The binder, a nanobody, covered the edge of an N-terminal β-strand, the loop after it and the neighbouring helical face of a ribosomal subunit interface protein from Phycisphaerae. All structures and binding effects described here were computed, not measured.

Target sequence: MKIQINYGDVEGSDALAARVTESVESAIGRFEDRVTRVEVHLRDDKQGRSGPDDNRCTMEARPAGEQPFVVEARHSDLYQAVHDCAAKLKRATTRYFERKEEV

Starting nanobody: QWQLVESGGGLVQAGGSLRLSCTASGFTVSNAGLGWYRQTAGNEREWVALILSDGRTEYADSVKGRFTISRDNAKNTVYLQMNSLKPEDTAVYYCTAWVKEGPKVATLYWGQGTPVTVSS

Predicted complex (target, then binder):
Amino acid sequence: MKIQINYGDVEGSDALAARVTESVESAIGRFEDRVTRVEVHLRDDKQGRSGPDDNRCTMEARPAGEQPFVVEARHSDLYQAVHDCAAKLKRATTRYFERKEEV
Amino acid sequence: QWQLVESGGGLVQAGGSLRLSCTASGFTVSNAGLGWYRQTAGNEREWVALILSDGRTEYADSVKGRFTISRDNAKNTVYLQMNSLKPEDTAVYYCTAWVKEGPKVATLYWGQGTPVTVSS
Repeated sequence: MKIQINYGDVEGSDALAARVTESVESAIGRFEDRVTRVEVHLRDDKQGRSGPDDNRCTMEARPAGEQPFVVEARHSDLYQAVHDCAAKLKRATTRYFERKEEV
Repeated sequence: QWQLVESGGGLVQAGGSLRLSCTASGFTVSNAGLGWYRQTAGNEREWVALILSDGRTEYADSVKGRFTISRDNAKNTVYLQMNSLKPEDTAVYYCTAWVKEGPKVATLYWGQGTPVTVSS
């Protein structure tokens, strides 16, 4: 399973990359041989000076030979947005493979 | 084409030491984030150590004071010095790198792993 991080307008760092990786592996590492790729997109939606800072995380998972699916979370803290997004990814991926294995 | 190749694994008695090496080809380690993970029989991949591009290091609590991650940029290689090994350190050890593929894109790459067995 390959993990790609698109930082967007967020400043990338090794610490951020490590945190994203831990969140994705914790969420769906058990499906590693059935998911070829996870694309993580980060945004800092500052929307000028109005409203609170709003970090957005999206994760696109690609099952082997299948169309991808996408989850998204927002939080004022970037690391929490990644964590919440990974939790959504876990649920979506688990449901996807459970359906596939139902008779 | 890039590669990460681990070496230095093997069988060692409890209390012994091993030094794992991971050599990169196709990219330079000097500005990459590098790390080690391990996987036991039982399927959990566990983070072990991280070396940041600025030289700072971080370790899992289970290995602090026993393991040391280091980097040799001239050899394009990252090392994991493992001391005071315990049977619970038995795992397949994987080298990882966050490779920059553009100004705003990083991709995580894995080595193939090197097995370490610590006998009691």

Numbering runs sequentially along each chain, with no antibody scheme. At the start, CDR3 paired with the target's strand, the backbones of binder Lys104, Ala106 and Leu108 hydrogen-bonding to target Tyr7, Ile5 and Ile3. Binder Trp98 lay against the helix, CDR2 met target Asp14 and Ala18, and framework Arg45 formed a salt bridge with target Glu32.

## Step 1: V105T

The binder bearing V105T was predicted to engage the target about as tightly as the starting design. Valine had packed against target Gln4, whereas threonine leaned on Asn6. Both are β-branched and suit a strand, which may explain the even trade. The substitution was not kept.

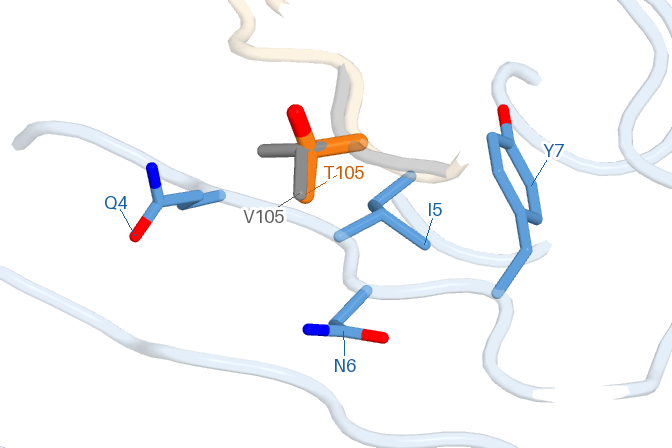
V105T beside target Gln4 to Tyr7, with the old side chain gray, the new one orange and target residues blue. Here and below, any dashes link polar atoms that lie close in one sampled model; the text goes by what most predictions agree on, which may be fewer bonds.

## Step 2: S53K

The S53K variant showed essentially unchanged binding in the model. This CDR2 position kept its backbone hydrogen bond to target Asp14 but lost the one from the serine hydroxyl, and the lysine formed no salt bridge in return. Serine stayed.

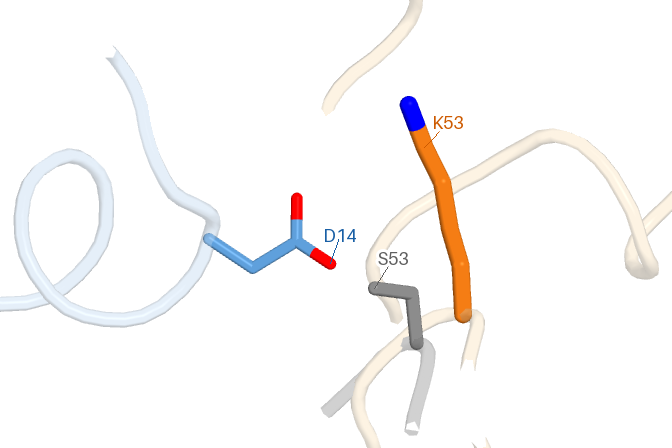
S53K beside target Asp14.

## Step 3: K104Q

For K104Q, the computed call was flat binding. Glutamine preserved the backbone pairing with target Tyr7 while giving up lysine's hydrogen bond and packing at Gly8, so those loop contacts apparently mattered little. The working design kept lysine.

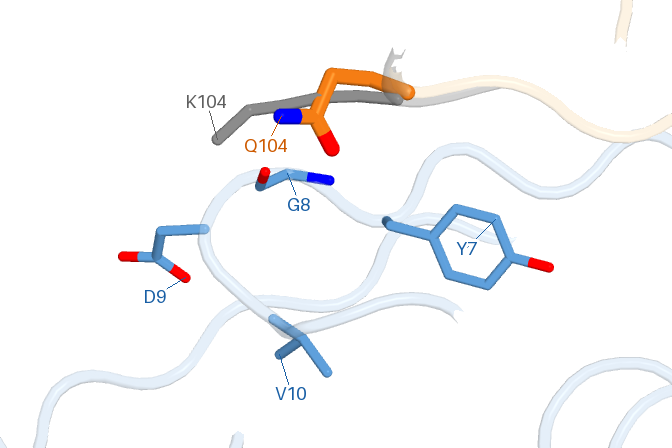
K104Q beside target Tyr7, Gly8, Asp9 and Val10.

## Step 4: V105L

Variant V105L behaved in the model much like the working design. The longer leucine spanned target Gln4 and Asn6, but extra hydrocarbon probably gains little against polar amides. It was not carried forward.

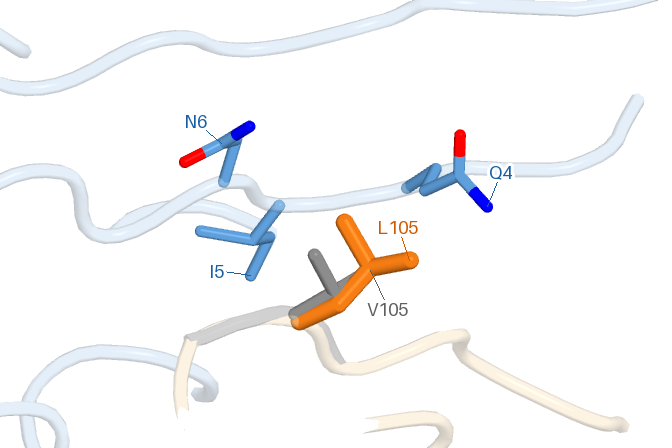
V105L beside target Gln4, Ile5 and Asn6.

## Step 5: L50P+L52I+S53F+T107I

Put simply, L50P+L52I+S53F+T107I was predicted to make the binder stick less tightly. The original CDR2 residues had contacted target Ala18 and Asp14, and binder Thr107 had rested on target Lys2. The variant could not be placed reliably and was dropped. Proline may have disturbed the strand leading into CDR2, though its effect was not isolated.

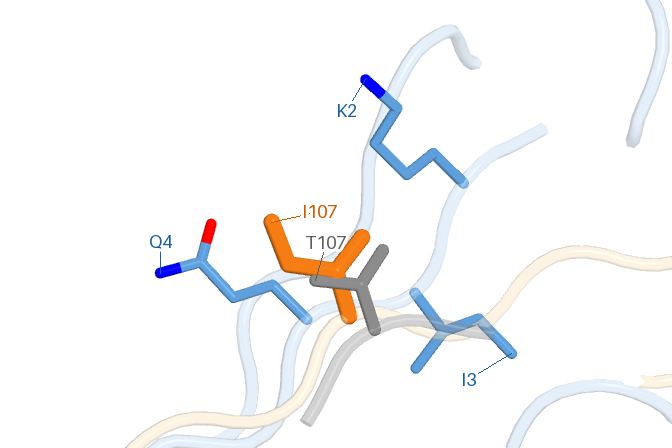
T107I beside target Lys2, Ile3 and Gln4.

## Step 6: G33K+W98L+K104Q+T107N

The computed effect of G33K+W98L+K104Q+T107N was unfavorable for binding, and the set was discarded. No trustworthy complex emerged. K104Q had been neutral alone, which pointed toward the other substitutions. Binder Trp98 was a plausible loss, since it had packed against target Ala17 and Ala18 and made a hydrogen bond to Thr21 that leucine cannot supply.

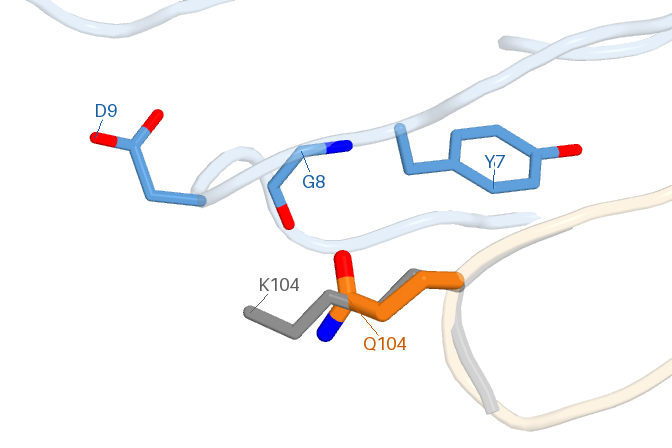
K104Q beside target Tyr7, Gly8 and Asp9.

## Step 7: L108V

The binder bearing L108V was predicted to engage the target more tightly than the working design, and replaced it. Valine retained the backbone pairing and packing with target Ile3 but no longer reached Thr21. Elsewhere, binder Tyr37 settled against target Glu22, and binder Ser53 lost its side-chain bond to target Asp14. A compact, strand-favoring residue probably fitted more easily where the target's strand meets its helix.

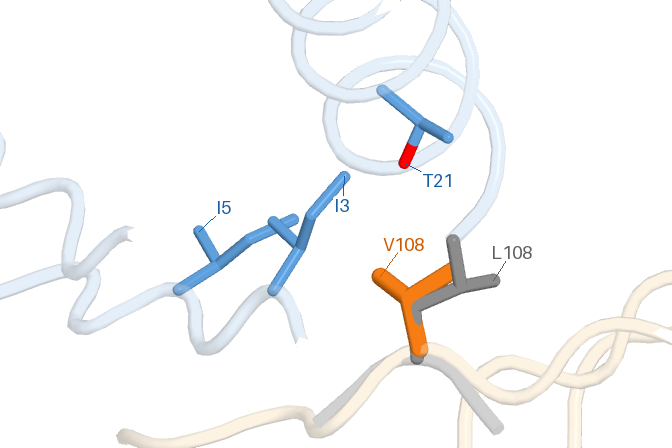
L108V beside target Ile3, Ile5 and Thr21.

## Step 8: G33K+L52F+S53R+A106D

The G33K+L52F+S53R+A106D variant showed poorer predicted binding and was set aside. Binder Asp106 kept the strand pairing and added a hydrogen bond to target Tyr7. However, binder Phe52 and Arg53 lost hold of target Asp14, which the new Lys33 only grazed, and framework Tyr37 and Glu44 lost helix contacts. The looser grip on the helix probably outweighed any gain along the strand.

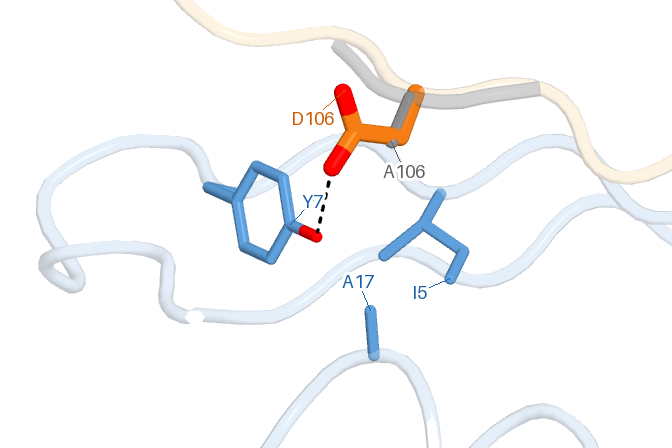
A106D beside target Ile5, Tyr7 and Ala17.

## Step 9: T28A

The call for T28A was that predicted binding stayed level. Neither threonine nor alanine at this CDR1 position made lasting contact with the target. Binder Ser53 regained its side-chain bond to target Asp14 without evident benefit, and threonine was retained.

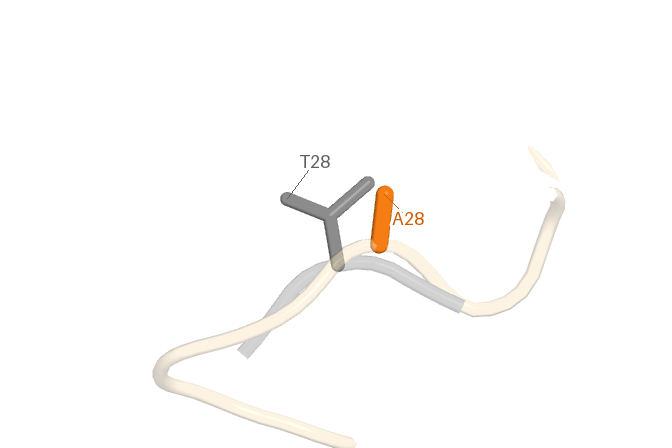
T28A, with no target residue close enough to be drawn.

## Step 10: L52M

Variant L52M behaved as an improved binder in the model and became the working design, with Val108 already in place. Methionine packed against target Asp14 just as leucine had, so the contacts did not explain the gain. Its unbranched, flexible chain may simply have fitted the start of the helix better.

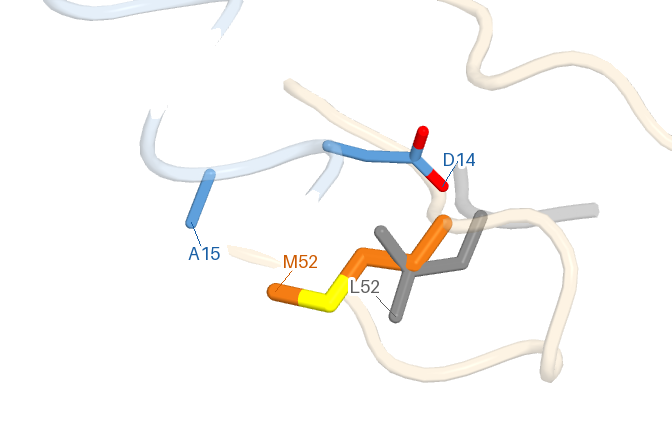
L52M beside target Asp14 and Ala15.

## Step 11: L50I+K104N+V105P+A106F

In short, L50I+K104N+V105P+A106F was expected to make the binder stick far less tightly, and it was rejected. Binder Phe106 still paired with target Ile5, but binder Asn104 lost the backbone bond to target Tyr7 and merely brushed Asn6. In CDR2, Ile50 kept target Asp14 but lost Ala15. Proline at 105, a poor strand residue, may have frayed this end of the pairing.

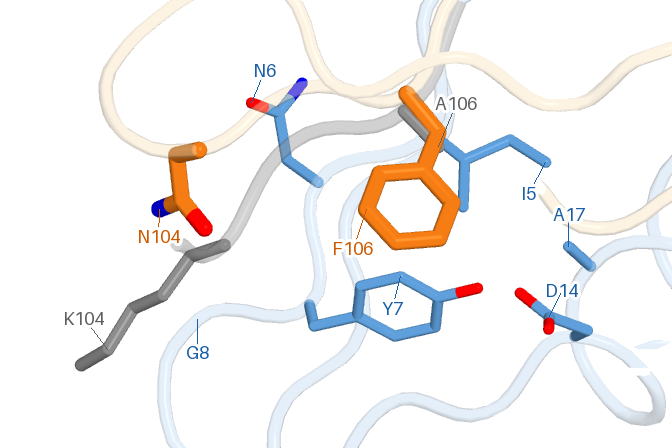
A106F and K104N beside target Ile5 to Gly8, Asp14 and Ala17.

## Step 12: G33S+L50V+M52Q+S53G

The modelled effect of G33S+L50V+M52Q+S53G was strongly unfavorable, and none of it was kept. Binder Ser33 gained a hydrogen bond to target Asp14, and binder Gln52 still packed there, but Val50 hardly reached the target and Gly53 let go. Smaller or more polar CDR2 residues seemed to cover this patch poorly, and new contacts elsewhere did not compensate.

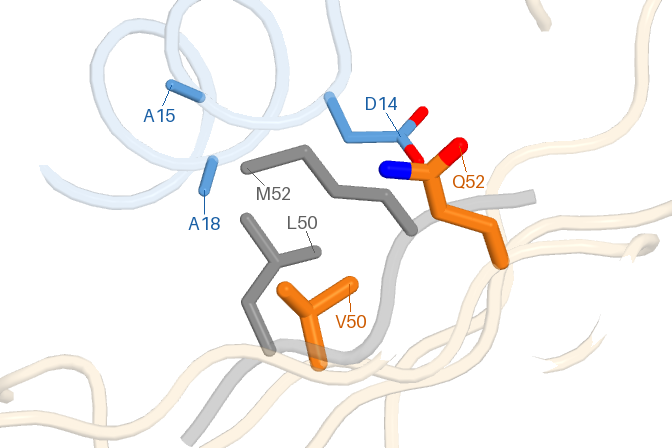
L50V and M52Q beside target Asp14, Ala15 and Ala18.

## Step 13: M52F+R56S+K104N+V108L

The binder bearing M52F+R56S+K104N+V108L was predicted to engage the target far less tightly than the working design, which stood. Its placement was too uncertain to read contacts from. Binder Arg56 had made no stable contact, so the likelier costs included losing Met52 and Val108, each beneficial when introduced.

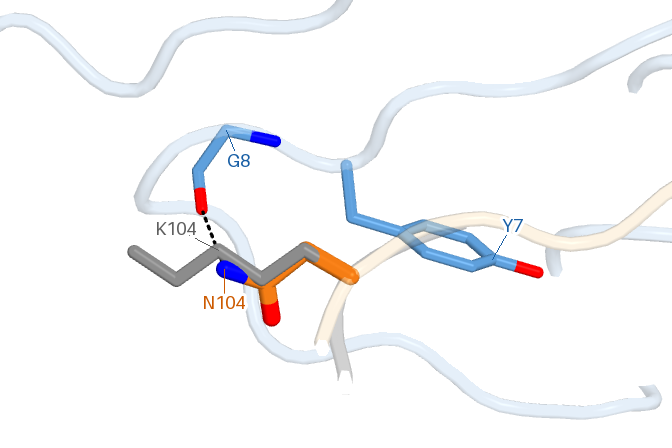
K104N beside target Tyr7 and Gly8.

## Step 14: G33K+L50Y+K104Y+A106S

The G33K+L50Y+K104Y+A106S variant showed much poorer computed binding and was discarded. It gave no dependable pose, leaving the cause open. Binder Gly33 and Leu50 had both lain near target Asp14, where lysine and tyrosine together might have been crowded, while the other substitutions altered residues paired with target Tyr7 and Ile5.

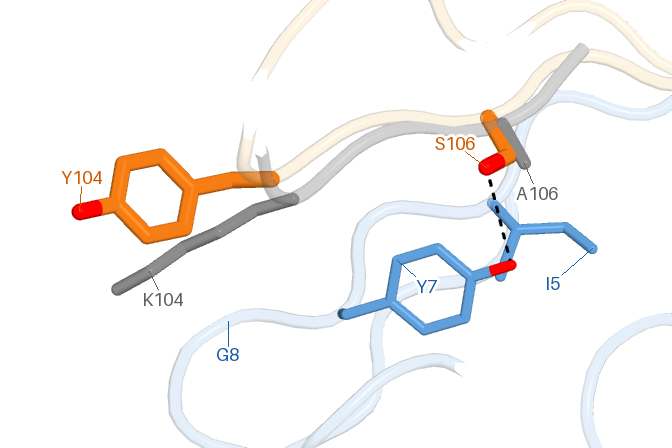
A106S and K104Y beside target Ile5, Tyr7 and Gly8.

## Step 15: V108L

For V108L, the call was that predicted binding fell sharply, so valine stayed. Leucine kept the pairing with target Ile3 and reached Thr21 again, while binder Glu44 and Thr107 picked up contacts with target Ser26 and Lys2. The contacts alone did not account for the loss, but this isolated reversal supported the idea that leucine fitted the junction less comfortably.

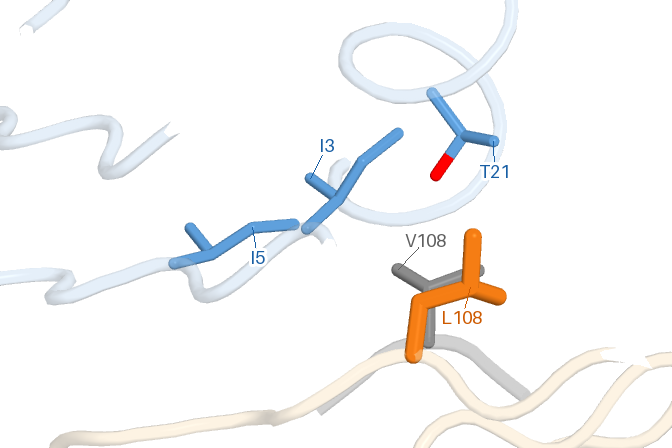
V108L beside target Ile3, Ile5 and Thr21.

## Step 16: G33M+S53K+V105T+A106V

Variant G33M+S53K+V105T+A106V behaved as an improved binder in the prediction, and the whole set entered the working design. Where glycine had scarcely met target Asp14, binder Met33 packed against it and against Ala17 and Ala18. Binder Lys53 added packing and a salt bridge with target Asp14.

In CDR3, Thr105 held target Gln4 and hydrogen-bonded to Asn6, while Val106 kept alanine's contacts with target Ile5 and Tyr7. The framework exchanged contacts at target Ala18 and Glu22 for a renewed salt bridge to Glu32. S53K and V105T had been neutral singly in the starting design, so the gain may have come from Met33, Val106 or the combination.

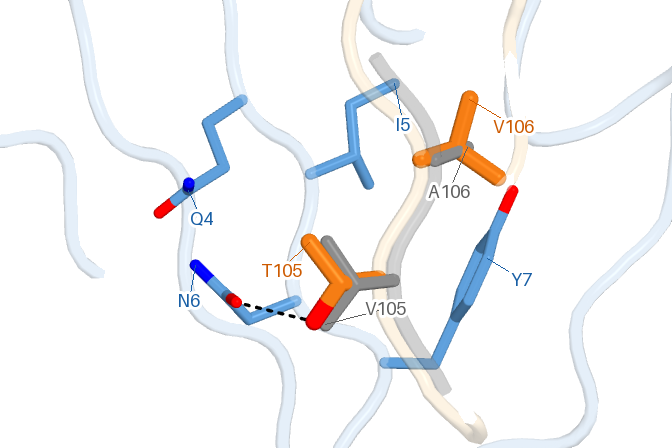
A106V and V105T beside target Gln4, Ile5, Asn6 and Tyr7.

## Step 17: M33W+V106I+V108I+Y109M

The predicted effect of M33W+V106I+V108I+Y109M was highly unfavorable, and the working design stood. Binder Trp33 kept methionine's helix contacts, but the pose shifted and the strand slipped register: binder Ile106 paired with target Ile3 instead of Ile5, and binder Ile108 with target Met1 instead of Ile3. CDR2 also lost contacts with target Asp14. The added bulk may have been too much for the original arrangement.

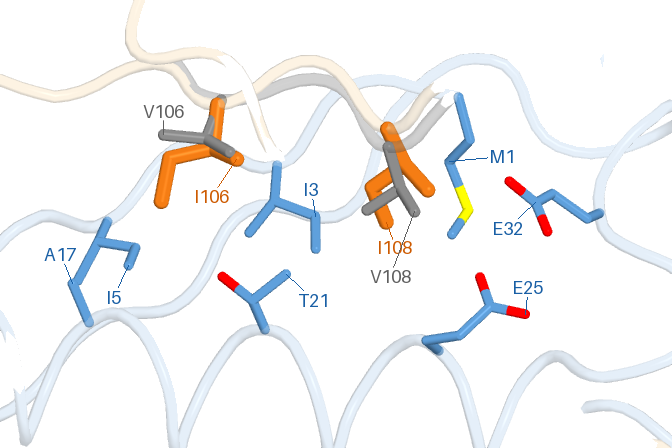
V108I and V106I, with the old binder laid onto the new pose, near target Met1, Ile3, Ile5 and Thr21.

## Step 18: M33K+K104I+T105Q+V106I

Put simply, M33K+K104I+T105Q+V106I was predicted to make the binder stick far less tightly, and it was dropped. Without a credible pose, the reasons remained guesses. Lysine put a charge where binder Met33 had covered target Ala17 and Ala18, and the other substitutions reshaped the stretch of CDR3 lying along target Gln4 to Tyr7.

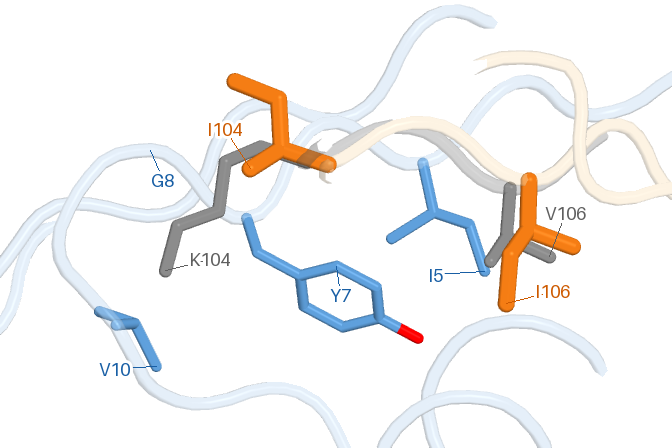
K104I and V106I beside target Ile5, Tyr7, Gly8 and Val10.

## The resulting design

The best design was that of step 16, carrying G33M+L52M+S53K+V105T+A106V+L108V. It was predicted to bind far better than the start, with a confidently modelled interface.

Final nanobody: QWQLVESGGGLVQAGGSLRLSCTASGFTVSNAMLGWYRQTAGNEREWVALIMKDGRTEYADSVKGRFTISRDNAKNTVYLQMNSLKPEDTAVYYCTAWVKEGPKTVTVYWGQGTPVTVSS

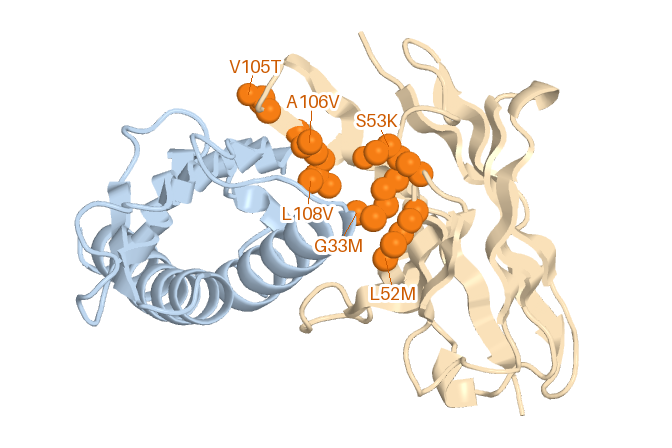
The whole final complex, with the target pale blue, the binder pale orange and side chains that differ from the start as orange spheres.

## What the target wants

The predictions favored a CDR3 strand whose backbone at 104, 106 and 108 paired with target Tyr7, Ile5 and Ile3. The clearest side-chain preference was valine over leucine at binder 108. That valine also touched target Thr21 in the final complex, so its shape probably mattered more than avoiding that contact. Alanine or valine served at binder 106, while 105 tolerated valine, leucine or threonine, and 104 lysine or glutamine.

On the helix, the predictions favored close cover of target Asp14, Ala17 and Ala18. Methionine at binder 52 helped on its own, whereas Met33 and the salt-bridging Lys53 were favored only within a group. Binder Trp98 against target Ala17 and Thr21, binder Trp110 against target Glu25 and binder Arg45 at target Glu32 extended the interface along the helix.

The disfavored combinations included proline at binder 50 or 105, lysine at 33, phenylalanine at 52, loss of Trp98, a trimmed CDR2, or residues larger than valine at 106. None was tested alone, so these are cautions rather than rules. Overall, the models preferred compact side chains on a strand held in register and flexible nonpolar ones against the start of the helix.